Side-chain swaps in an antibody against an NHE-RF2 chimera

Target sequence: MPRLCRLVRGEQGYGFHLHGEKGRRGQFIRRVEPGSPAEAAALRAGDRLVEVNGVNVEGETHHQVVQRIKAVEGQTRLLVVDQMDSTL

Starting antibody Fv: VH: QVQLQQSGSELVRPGASVKLSCKASGYTFTGFQIHWVKQRPGQGLEWIGTILTSTGKTYYDEKFKNKATLTVDTSSSTAFMQLSSLTSEDSAVYFCTRVNLGGPDYPPEEYWGQGTLVTVSA VL: QAVVTQESALTTSPGETVTLTCRSSTGAITEYSFVNWVQEKPDHFFTGLIGDTSNRIPGVPARFSGSLIGHKAALTITGAQTEDESVYFCALESGTHWVFGGGTKLTVL

Structure prediction before any mutation:
């Protein structure tokens, strides 16, 4: 199910990391730092990023997604979906 | 200007306990984790454990979970590590460090204290 | 029970490019791994260099770079300088746990 995660940036940043996977479209949450705004907003490693700040990013590059995250100062809204089958 | 100021050297007897301190300044203490690291003479570094300063939640390497106890005092922006049942194997320099891996919105950061020498002597 | 292995010592000269490596006993270091590099100068003075495998910490000279080479993490110093003579540690993050390498002593002659 899609989840909307609202993150407010702390002094440490948001506390999540992104990556793209070979053969799969879009960006995924690679890591959520313990004790971070990302953790508090229930973002999880393996989540697939669908929207940033209301804009669909499933077809965008890593750099484009990063720019959208930085476009709103001090906060970001991430629409994510659970990756129910995280293939190893 | 981020600084981690550690307490002075300790000379202690086997079987005793010691409590080391790490006073943070130049940032919001509860916004970052504190890690503790051991360095014995002529050897590399060993991660002891991590404390989440906002909640007090701790994570330990298995080797240290019955040796070290990590705590924080947020009112003084100070992290502590208590070492119990000291033996000669506990003689080392102990560091606190603050590590942030970064992210799309924030660069990585890594700051180290100056170290505290603990000497366990009969 | 991972063991992280680094070269024990390397020698280079000013102006040369030198690469230090970091490998794990439990498998390849990949883009999913988290590797930090830290420099130890005399009297236990530690300075972070690289986080998350390749992200240079602000203020670190541009001659330091981090990367993956094959199944190892690498720290490259392009145009080494005499002040780069130090011990360099890598640290591999695994969940909430960290494992340090044994450190590489770099001599610049």
């Amino acid at each position: 199910m899609p989840r909307l995660c609202r993150l407010v940036r702390g002094e440490q940043g948001y506390g999540f990391h992104l990556h793209g996977e070979k053969g799969r479209r879009g960006q995924f949450i690679r890591r959520v730092e313990p004790g971070s705004p990302a953790e508090a907003a229930a973002l999880r490693a393996g989540d697939r990023l669908v929207e940033v700040n209301g804009v669909n990013v499933e077809g965008e590059t890593h750099h484009q997604v990063v720019q959208r995250i930085k476009a709103v100062e001090g906060q970001t809204r991430l629409l994510v979906v659970d990756q129910m089958d995280s293939t190893l | 200007q981020v600084q981690l100021q550690q307490s002075g050297s300790e000379l202690v007897r086997p079987g005793a306990s010691v409590k080391l301190s790490c006073k943070a300044s130049g940032y919001t203490f509860t916004g970052f984790q504190i890690h503790w690291v051991k360095q014995r003479p002529g050897q590399g570094l060993e991660w002891i454990g991590t404390i989440l300063t906002s909640t007090g939640k701790t994570y330990y390497d298995e080797k240290f979970k019955n040796k070290a106890t990590l705590t924080v005092d947020t009112s003084s922006s100070t992290a502590f590590m208590q070492l119990s049942s000291l033996t000669s194997e506990d003689s080392a320099v102990y560091f606190c460090t603050r590590v942030n891996l970064g992210g799309p919105d924030y660069p990585p950061e890594e700051y180290w204290g100056q170290g505290t020498l603990v000497t366990v002597s009969a | 029970q991972a063991v992280v292995t680094q070269e024990s010592a390397l020698t280079t000269s000013p102006g040369e490019t030198v690469t230090l490596t970091c490998r794990s006993s439990t498998g390849a270091i990949t883009e999913y791994s988290f590797v930090n590099w830290v420099q130890e100068k005399p009297d236990h003075f530690f300075t972070g260099l690289i986080g998350d495998t390749s992200n240079r910490i602000p203020g670190v000279p541009a001659r330091f770079s981090g990367s993956l080479i094959g199944h190892k993490a690498a720290l490259t110093i392009t145009g080494a300088q005499t002040e780069d003579e130090s011990v360099y540690f890598c640290a591999l993050e695994s969940g909430t746990h960290w494992v340090f390498g044994g450190g590489t002593k770099l001599t610049v002659l």

The target comes from a chimera of human Na(+)/H(+) exchange regulatory cofactor NHE-RF2 and lysophosphatidic acid receptor 2. Antibody residues carry H: for the heavy chain or L: for the light chain, and target residues have no prefix. Numbering runs sequentially along each chain. Every structure and outcome here comes from computation, not from an experiment.

At the start, CDR-H3 lies along the target's R9 to Y14 loop and the strand holding F16 and H17, with H:P104 against F16 and the helix residues V66 and I69. CDR-H1 meets E11 and Q12, and both CDR-H1 and CDR-H2 reach P34. The light chain covers H19, R30 and R31, with salt bridges from L:D52 to R30 and from L:E93 to R31. Each variant is compared with the parent sequence, meaning the best design so far.

We begin with H:N100D + H:D105S in CDR-H3. H:N100 hydrogen-bonds to the Q12 backbone, while H:D105 forms a salt bridge with R9, rests on G13 and Y14, and bonds to the Y14 backbone. With this pair, the antibody ends up binding far worse in the prediction. No reliable pose emerges. Aspartate lacks asparagine's side-chain donor and serine lacks the charge to pair with R9, so either swap could be responsible.

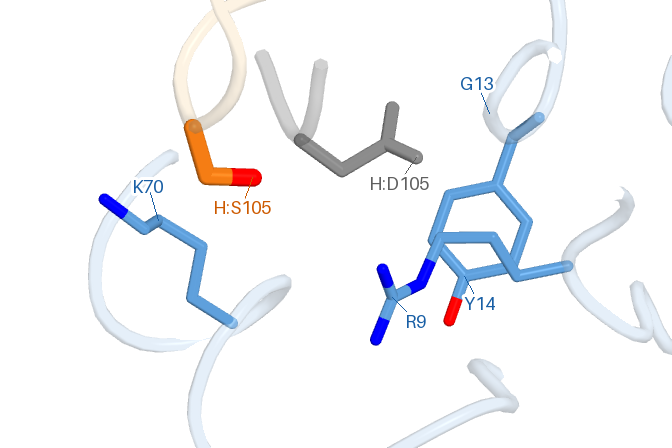
H:D105S, laid onto the parent's pose, near R9, G13, Y14 and K70, with the old side chain gray, the new one orange and target residues blue. Only one of the repeated predictions is pictured each time, with dashes for its possible hydrogen bonds; some don't hold up in repeat predictions, and the text doesn't count them.

Next is H:Y106Q + L:F34Y. H:Y106, in CDR-H3, lies against E11, Q12 and G13, and L:F34, in CDR-L1, against H17, R30 and R31. This variant's affinity is estimated to be close to the parent's, so the parent stays. Glutamine bonds to the Q12 and G13 backbone, perhaps making up for the lost ring, while L:Y34 keeps the phenylalanine's contacts.

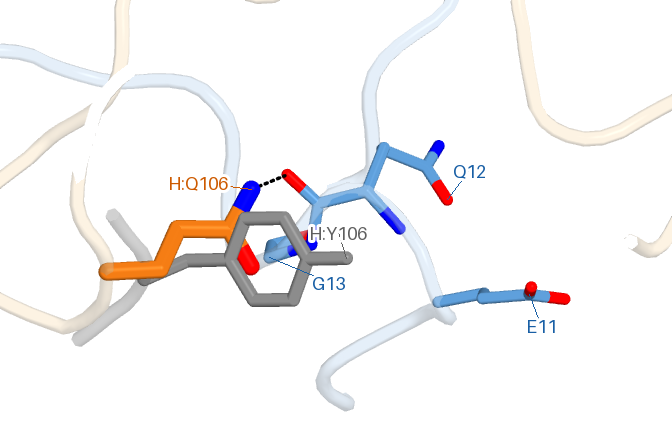
H:Y106Q beside E11, Q12 and G13.

H:K57R + H:Y106R changes the same tyrosine along with a CDR-H2 lysine that has no lasting target contact. In silico, the pair should raise affinity, and it becomes the parent sequence. H:R57 forms a salt bridge with E39 on a helix, and H:R106 bonds to the E11 backbone while lying against Q12 and G13. Arginine's reach and broad charged tip plausibly suit these acidic surroundings, though the swaps cannot be credited separately.

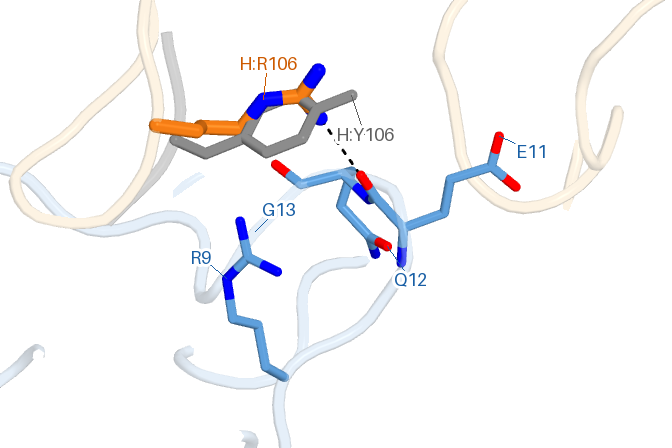
H:Y106R with R9, E11, Q12 and G13.

In H:F32G + L:F34Y, the light-chain swap joins a change to the CDR-H1 phenylalanine that covers E11 and Q12. Modelled binding deteriorates sharply, and the complex has no trustworthy pose. Since L:F34Y was tolerated in an earlier pair, suspicion falls on the glycine, which removes the ring and may loosen the loop.

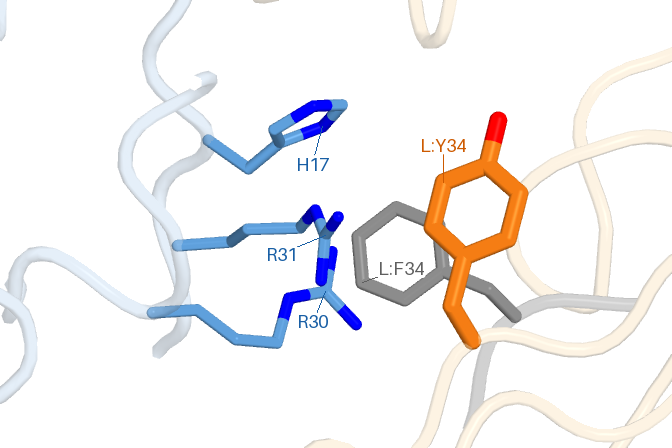
L:F34Y with H17, R30 and R31.

L:Y32V + L:S33T alters neighbors in CDR-L1, where the tyrosine touches H19 and the serine's backbone bonds to R30. The pair is predicted to leave binding about unchanged and is not kept. Valine still meets H19, while threonine only grazes R30. A smaller nonpolar group seems sufficient against this histidine.

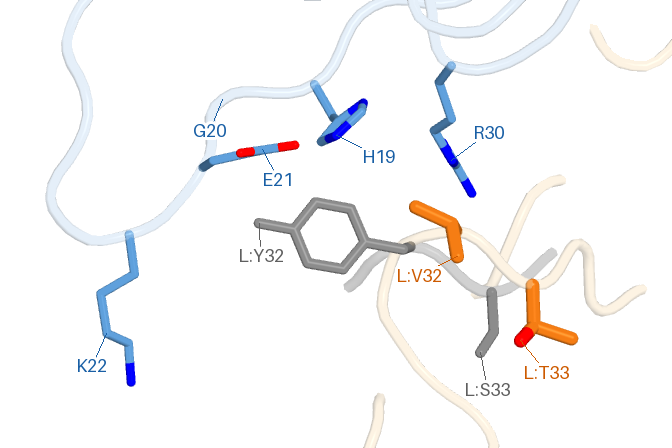
L:Y32V + L:S33T near H19, G20, E21, K22 and R30.

H:L52V + L:E31D shortens a CDR-H2 leucine resting on P34 and a CDR-L1 glutamate that, in this parent, only brushes G20 and R30. The antibody ends up with better predicted binding, and both swaps carry forward. Valine stays on P34, which H:Q33 now also lies against. L:D31 meets H19 and bonds through its backbone to R30, while L:S33 loses its bond there. Shorter side chains may let the loops settle closer, but either swap could supply the gain.

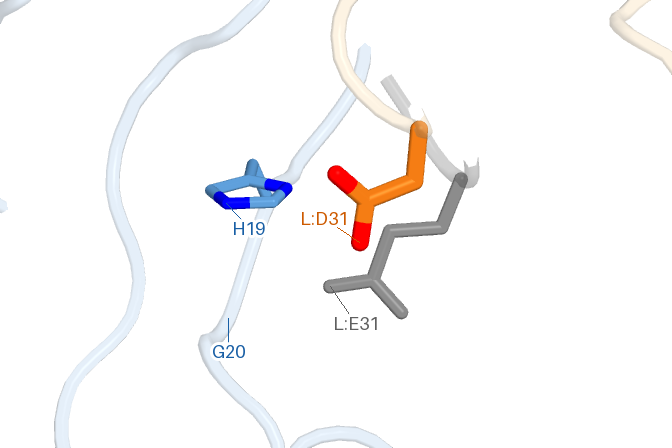
L:E31D beside H19 and G20.

H:Q33N shortens that CDR-H1 glutamine lying against P34. Its affinity is estimated to be higher than the parent's, and it is adopted. Asparagine hydrogen-bonds to E33 and the P34 backbone, although H:L101 loses contact with E33. The shorter amide apparently sits at a better distance for these polar partners.

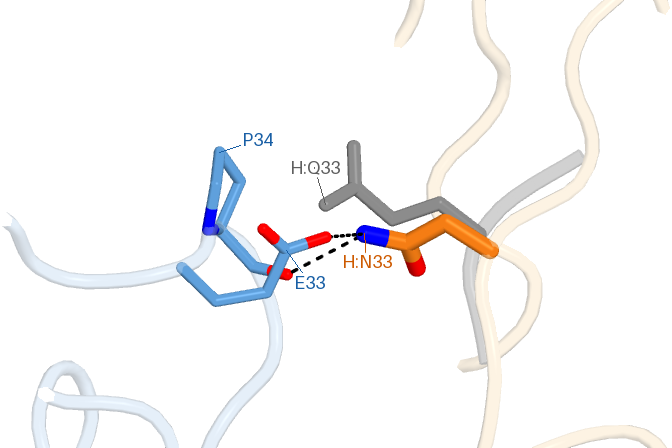
H:Q33N with the target's E33 and P34.

L:S33N replaces the CDR-L1 serine, whose backbone again bonds to R30 in the current parent. In silico, this should scarcely alter affinity, and the parent stands. Asparagine makes only glancing contact with R30, suggesting that the bond contributes little.

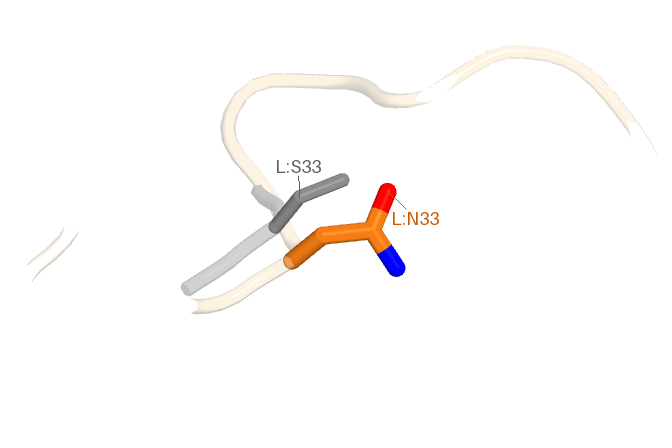
L:S33N, with no target residue close enough to be drawn.

L:S94N changes a CDR-L3 serine with no persistent target contact. Predicted binding stays about the same, so the swap is set aside. Asparagine finds no steady partner either, which probably explains the indifference.

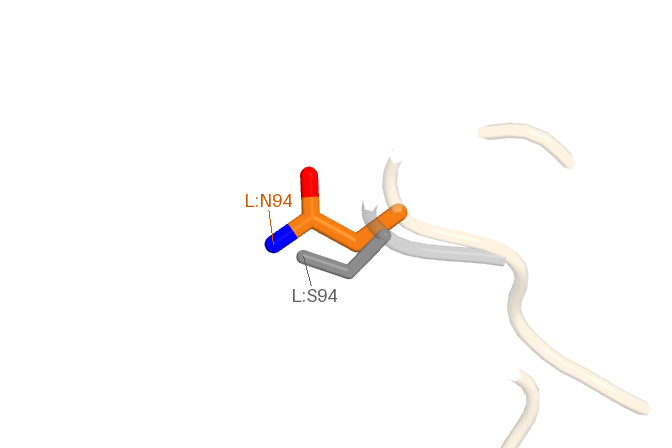
L:S94N, with no target residue near enough to show.

H:Y27R + H:F32V returns to CDR-H1, where the tyrosine skims E11 and the phenylalanine covers E11 and Q12. The pair is predicted to weaken binding greatly. Arginine still only skims E11, and valine touches just Q12. Despite a new bond from H:N100 to Q12, H:T28 trades its backbone bond to E11 for simple contact, H:N33 loses E33 and H:Y59 leaves P34. Together with the glycine variant, this suggests that the H:F32 ring supports the loop, though neither variant isolates it.

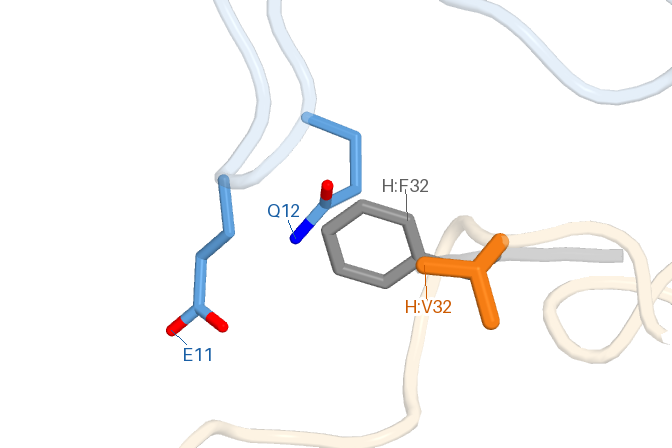
H:F32V beside E11 and Q12.

H:R106V + L:D31L puts nonpolar side chains at two charged positions. The arginine bonds to the E11 backbone and touches Q12 and G13, while the aspartate contacts H19 and R30. The antibody ends up binding about as well as before in the model, and the parent is retained. Valine touches only G13, leucine preserves the aspartate's contacts, and L:Y32 gains contact with E21. Neither charge looks essential, unless the changes offset each other.

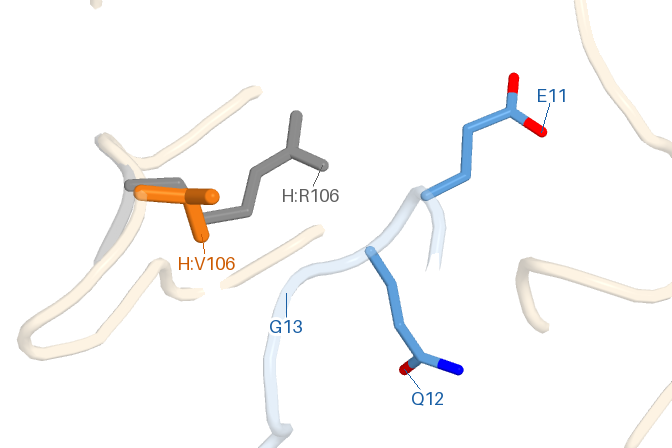
H:R106V with E11, Q12 and G13.

L:F34K + L:E93Y replaces the ring against H17, R30 and R31 and the CDR-L3 glutamate paired with R31. Affinity is estimated to be far below the parent's. Lysine touches only R31, tyrosine finds no stable contact, and H:L101 loses its backbone bond to H17, although L:Y32 reaches E21. Removing a salt bridge while adding positive charge beside the target's arginines is a likely cause.

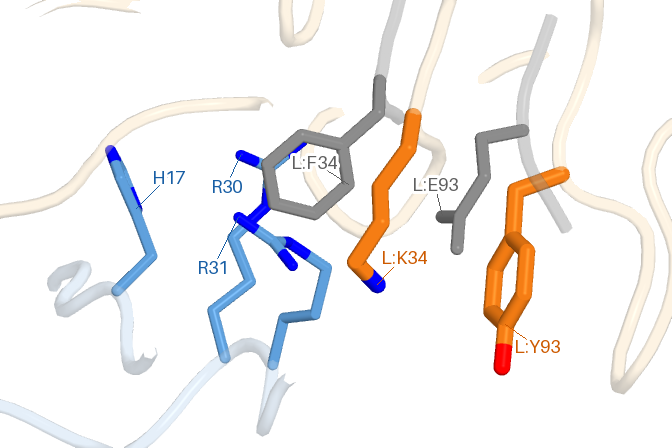
L:F34K + L:E93Y with H17, R30 and R31.

In H:Y59L + H:L101E, the CDR-H2 tyrosine rests on P34, while the CDR-H3 leucine lies against R31 and bonds through its backbone to H17. In silico, the pair should lower affinity substantially. H:L59 keeps P34, but H:E101 hardly reaches H17, R31 or E33, and the H:N33 bond to E33 and H:T28 backbone bond to E11 disappear. Glutamate may be a poor substitute for nonpolar packing so near the acidic E33, though the other swap may contribute.

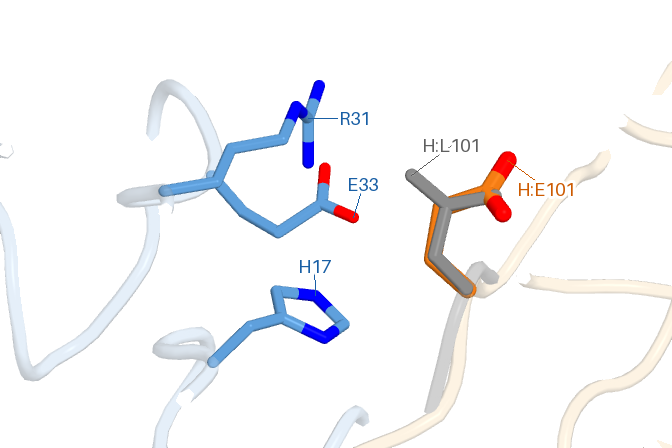
H:L101E among H17, R31 and E33.

H:G103S adds a side chain to a CDR-H3 glycine that lightly touches F16 and H17. Computed binding deteriorates markedly. Serine makes the same faint contacts and H:P104 gains L18, but the bonds from H:L101 to H17 and H:N33 to E33 are lost. The loop probably needs glycine's small size or backbone freedom to sit along the strand.

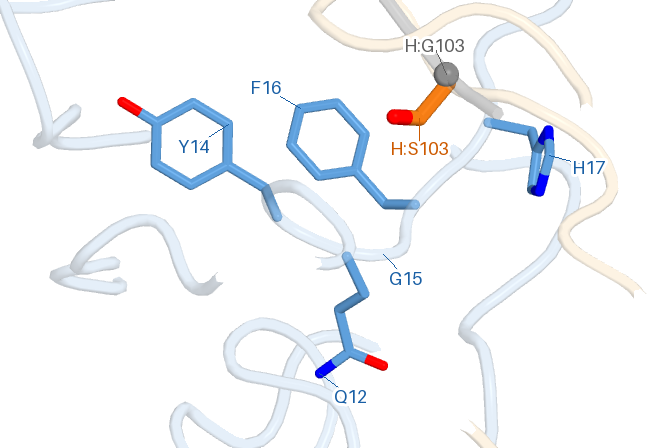
H:G103S near Q12, Y14, G15, F16 and H17.

H:D105Y replaces the aspartate that nestles against R9, G13 and Y14 and bonds to the Y14 backbone. It is predicted to weaken binding severely, leaving no dependable pose. With serine also unsuccessful here, albeit in a pair, the site appears to favor a compact carboxylate that can accept a backbone hydrogen bond near R9.

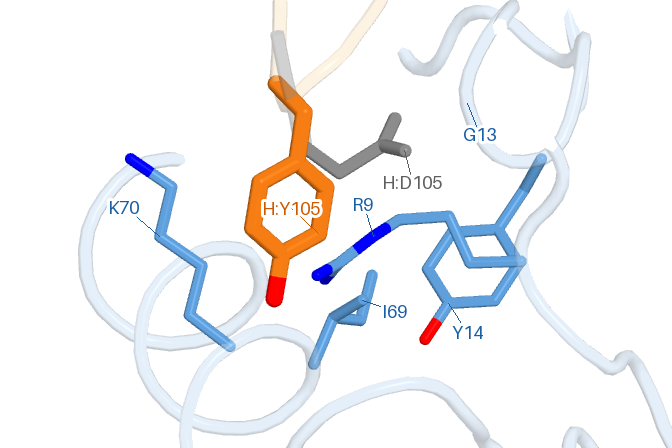
H:D105Y with R9, G13, Y14, I69 and K70.

L:D31N + L:Y32N changes CDR-L1 residues that both touch H19 and bond through their backbones to R30, with the tyrosine also lying against R30. The antibody ends up with weaker predicted binding, so the parent remains. L:N31 keeps only its R30 bond, and L:N32 has only a hydrogen bond to H19. Since leucine and valine were tolerated at these respective positions, lost packing on H19 is a likelier explanation than lost charge or aromaticity.

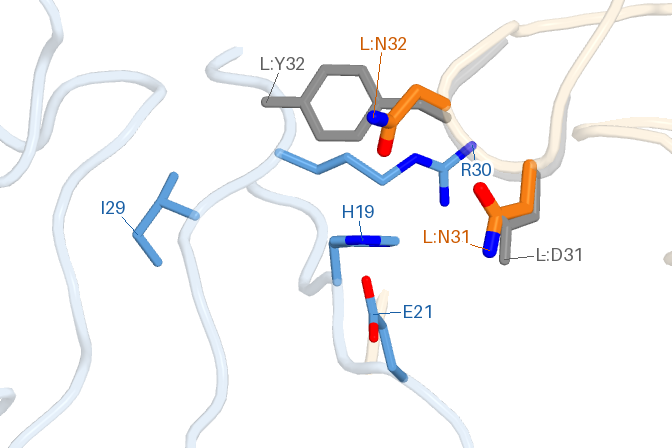
L:D31N + L:Y32N near H19, E21, I29 and R30.

L:S33N + L:T96Y combines the swap at the serine bonded to R30 with one at a CDR-L3 threonine that just brushes P34. Affinity is estimated to be higher than the parent's, and both swaps are kept. Asparagine again only grazes R30, whereas tyrosine lies against R31 and P34 and bonds to the V32 backbone. Because L:S33N alone changed little in this same parent, the gain points to tyrosine, which seems to fill space that threonine could not reach.

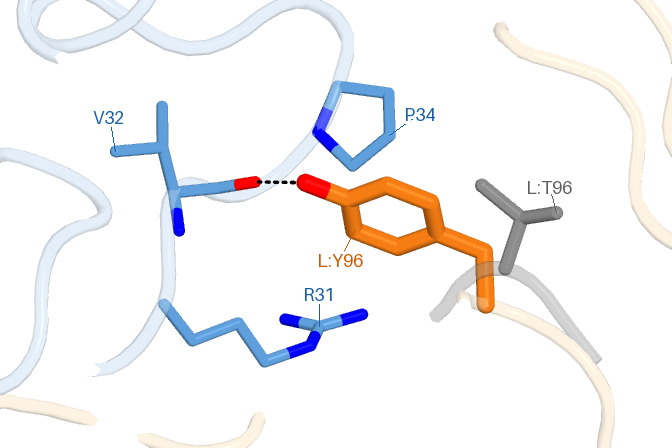
L:T96Y with R31, V32 and P34.

This variant is the best overall, with a confidently modelled interface and far better predicted binding than the start. It carries H:Q33N + H:L52V + H:K57R + H:Y106R + L:E31D + L:S33N + L:T96Y.

Final sequence: VH: QVQLQQSGSELVRPGASVKLSCKASGYTFTGFNIHWVKQRPGQGLEWIGTIVTSTGRTYYDEKFKNKATLTVDTSSSTAFMQLSSLTSEDSAVYFCTRVNLGGPDRPPEEYWGQGTLVTVSA VL: QAVVTQESALTTSPGETVTLTCRSSTGAITDYNFVNWVQEKPDHFFTGLIGDTSNRIPGVPARFSGSLIGHKAALTITGAQTEDESVYFCALESGYHWVFGGGTKLTVL

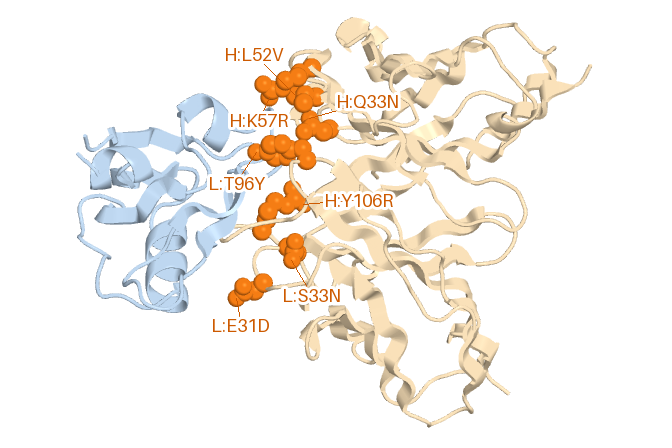
The final complex, with the target pale blue, the antibody pale orange and side chains that differ from the start as orange spheres.

Against this target, the predictions favor preserving CDR-H3's fit along the Q12 to H17 stretch, especially the glycine H:G103 and the compact acid H:D105. Paired swaps also argue for the amide H:N100, the nonpolar H:L101 and the ring of H:F32 over E11 and Q12. Around R30 and R31, the favored arrangement is an aromatic at L:F34 with the acids L:D52 and L:E93, plus side chains that pack on H19.

The predicted gains cluster around P34: a short amide at H:N33 and a tyrosine at L:Y96, with paired evidence for H:V52 and for H:R57 reaching E39. H:R106, L:N33 and L:S94 appear more tolerant of change. The predictions disfavor enlarging H:G103 or H:D105, shrinking H:F32, putting an acid at H:L101, and trading the ring and acid beside R31 for lysine and tyrosine.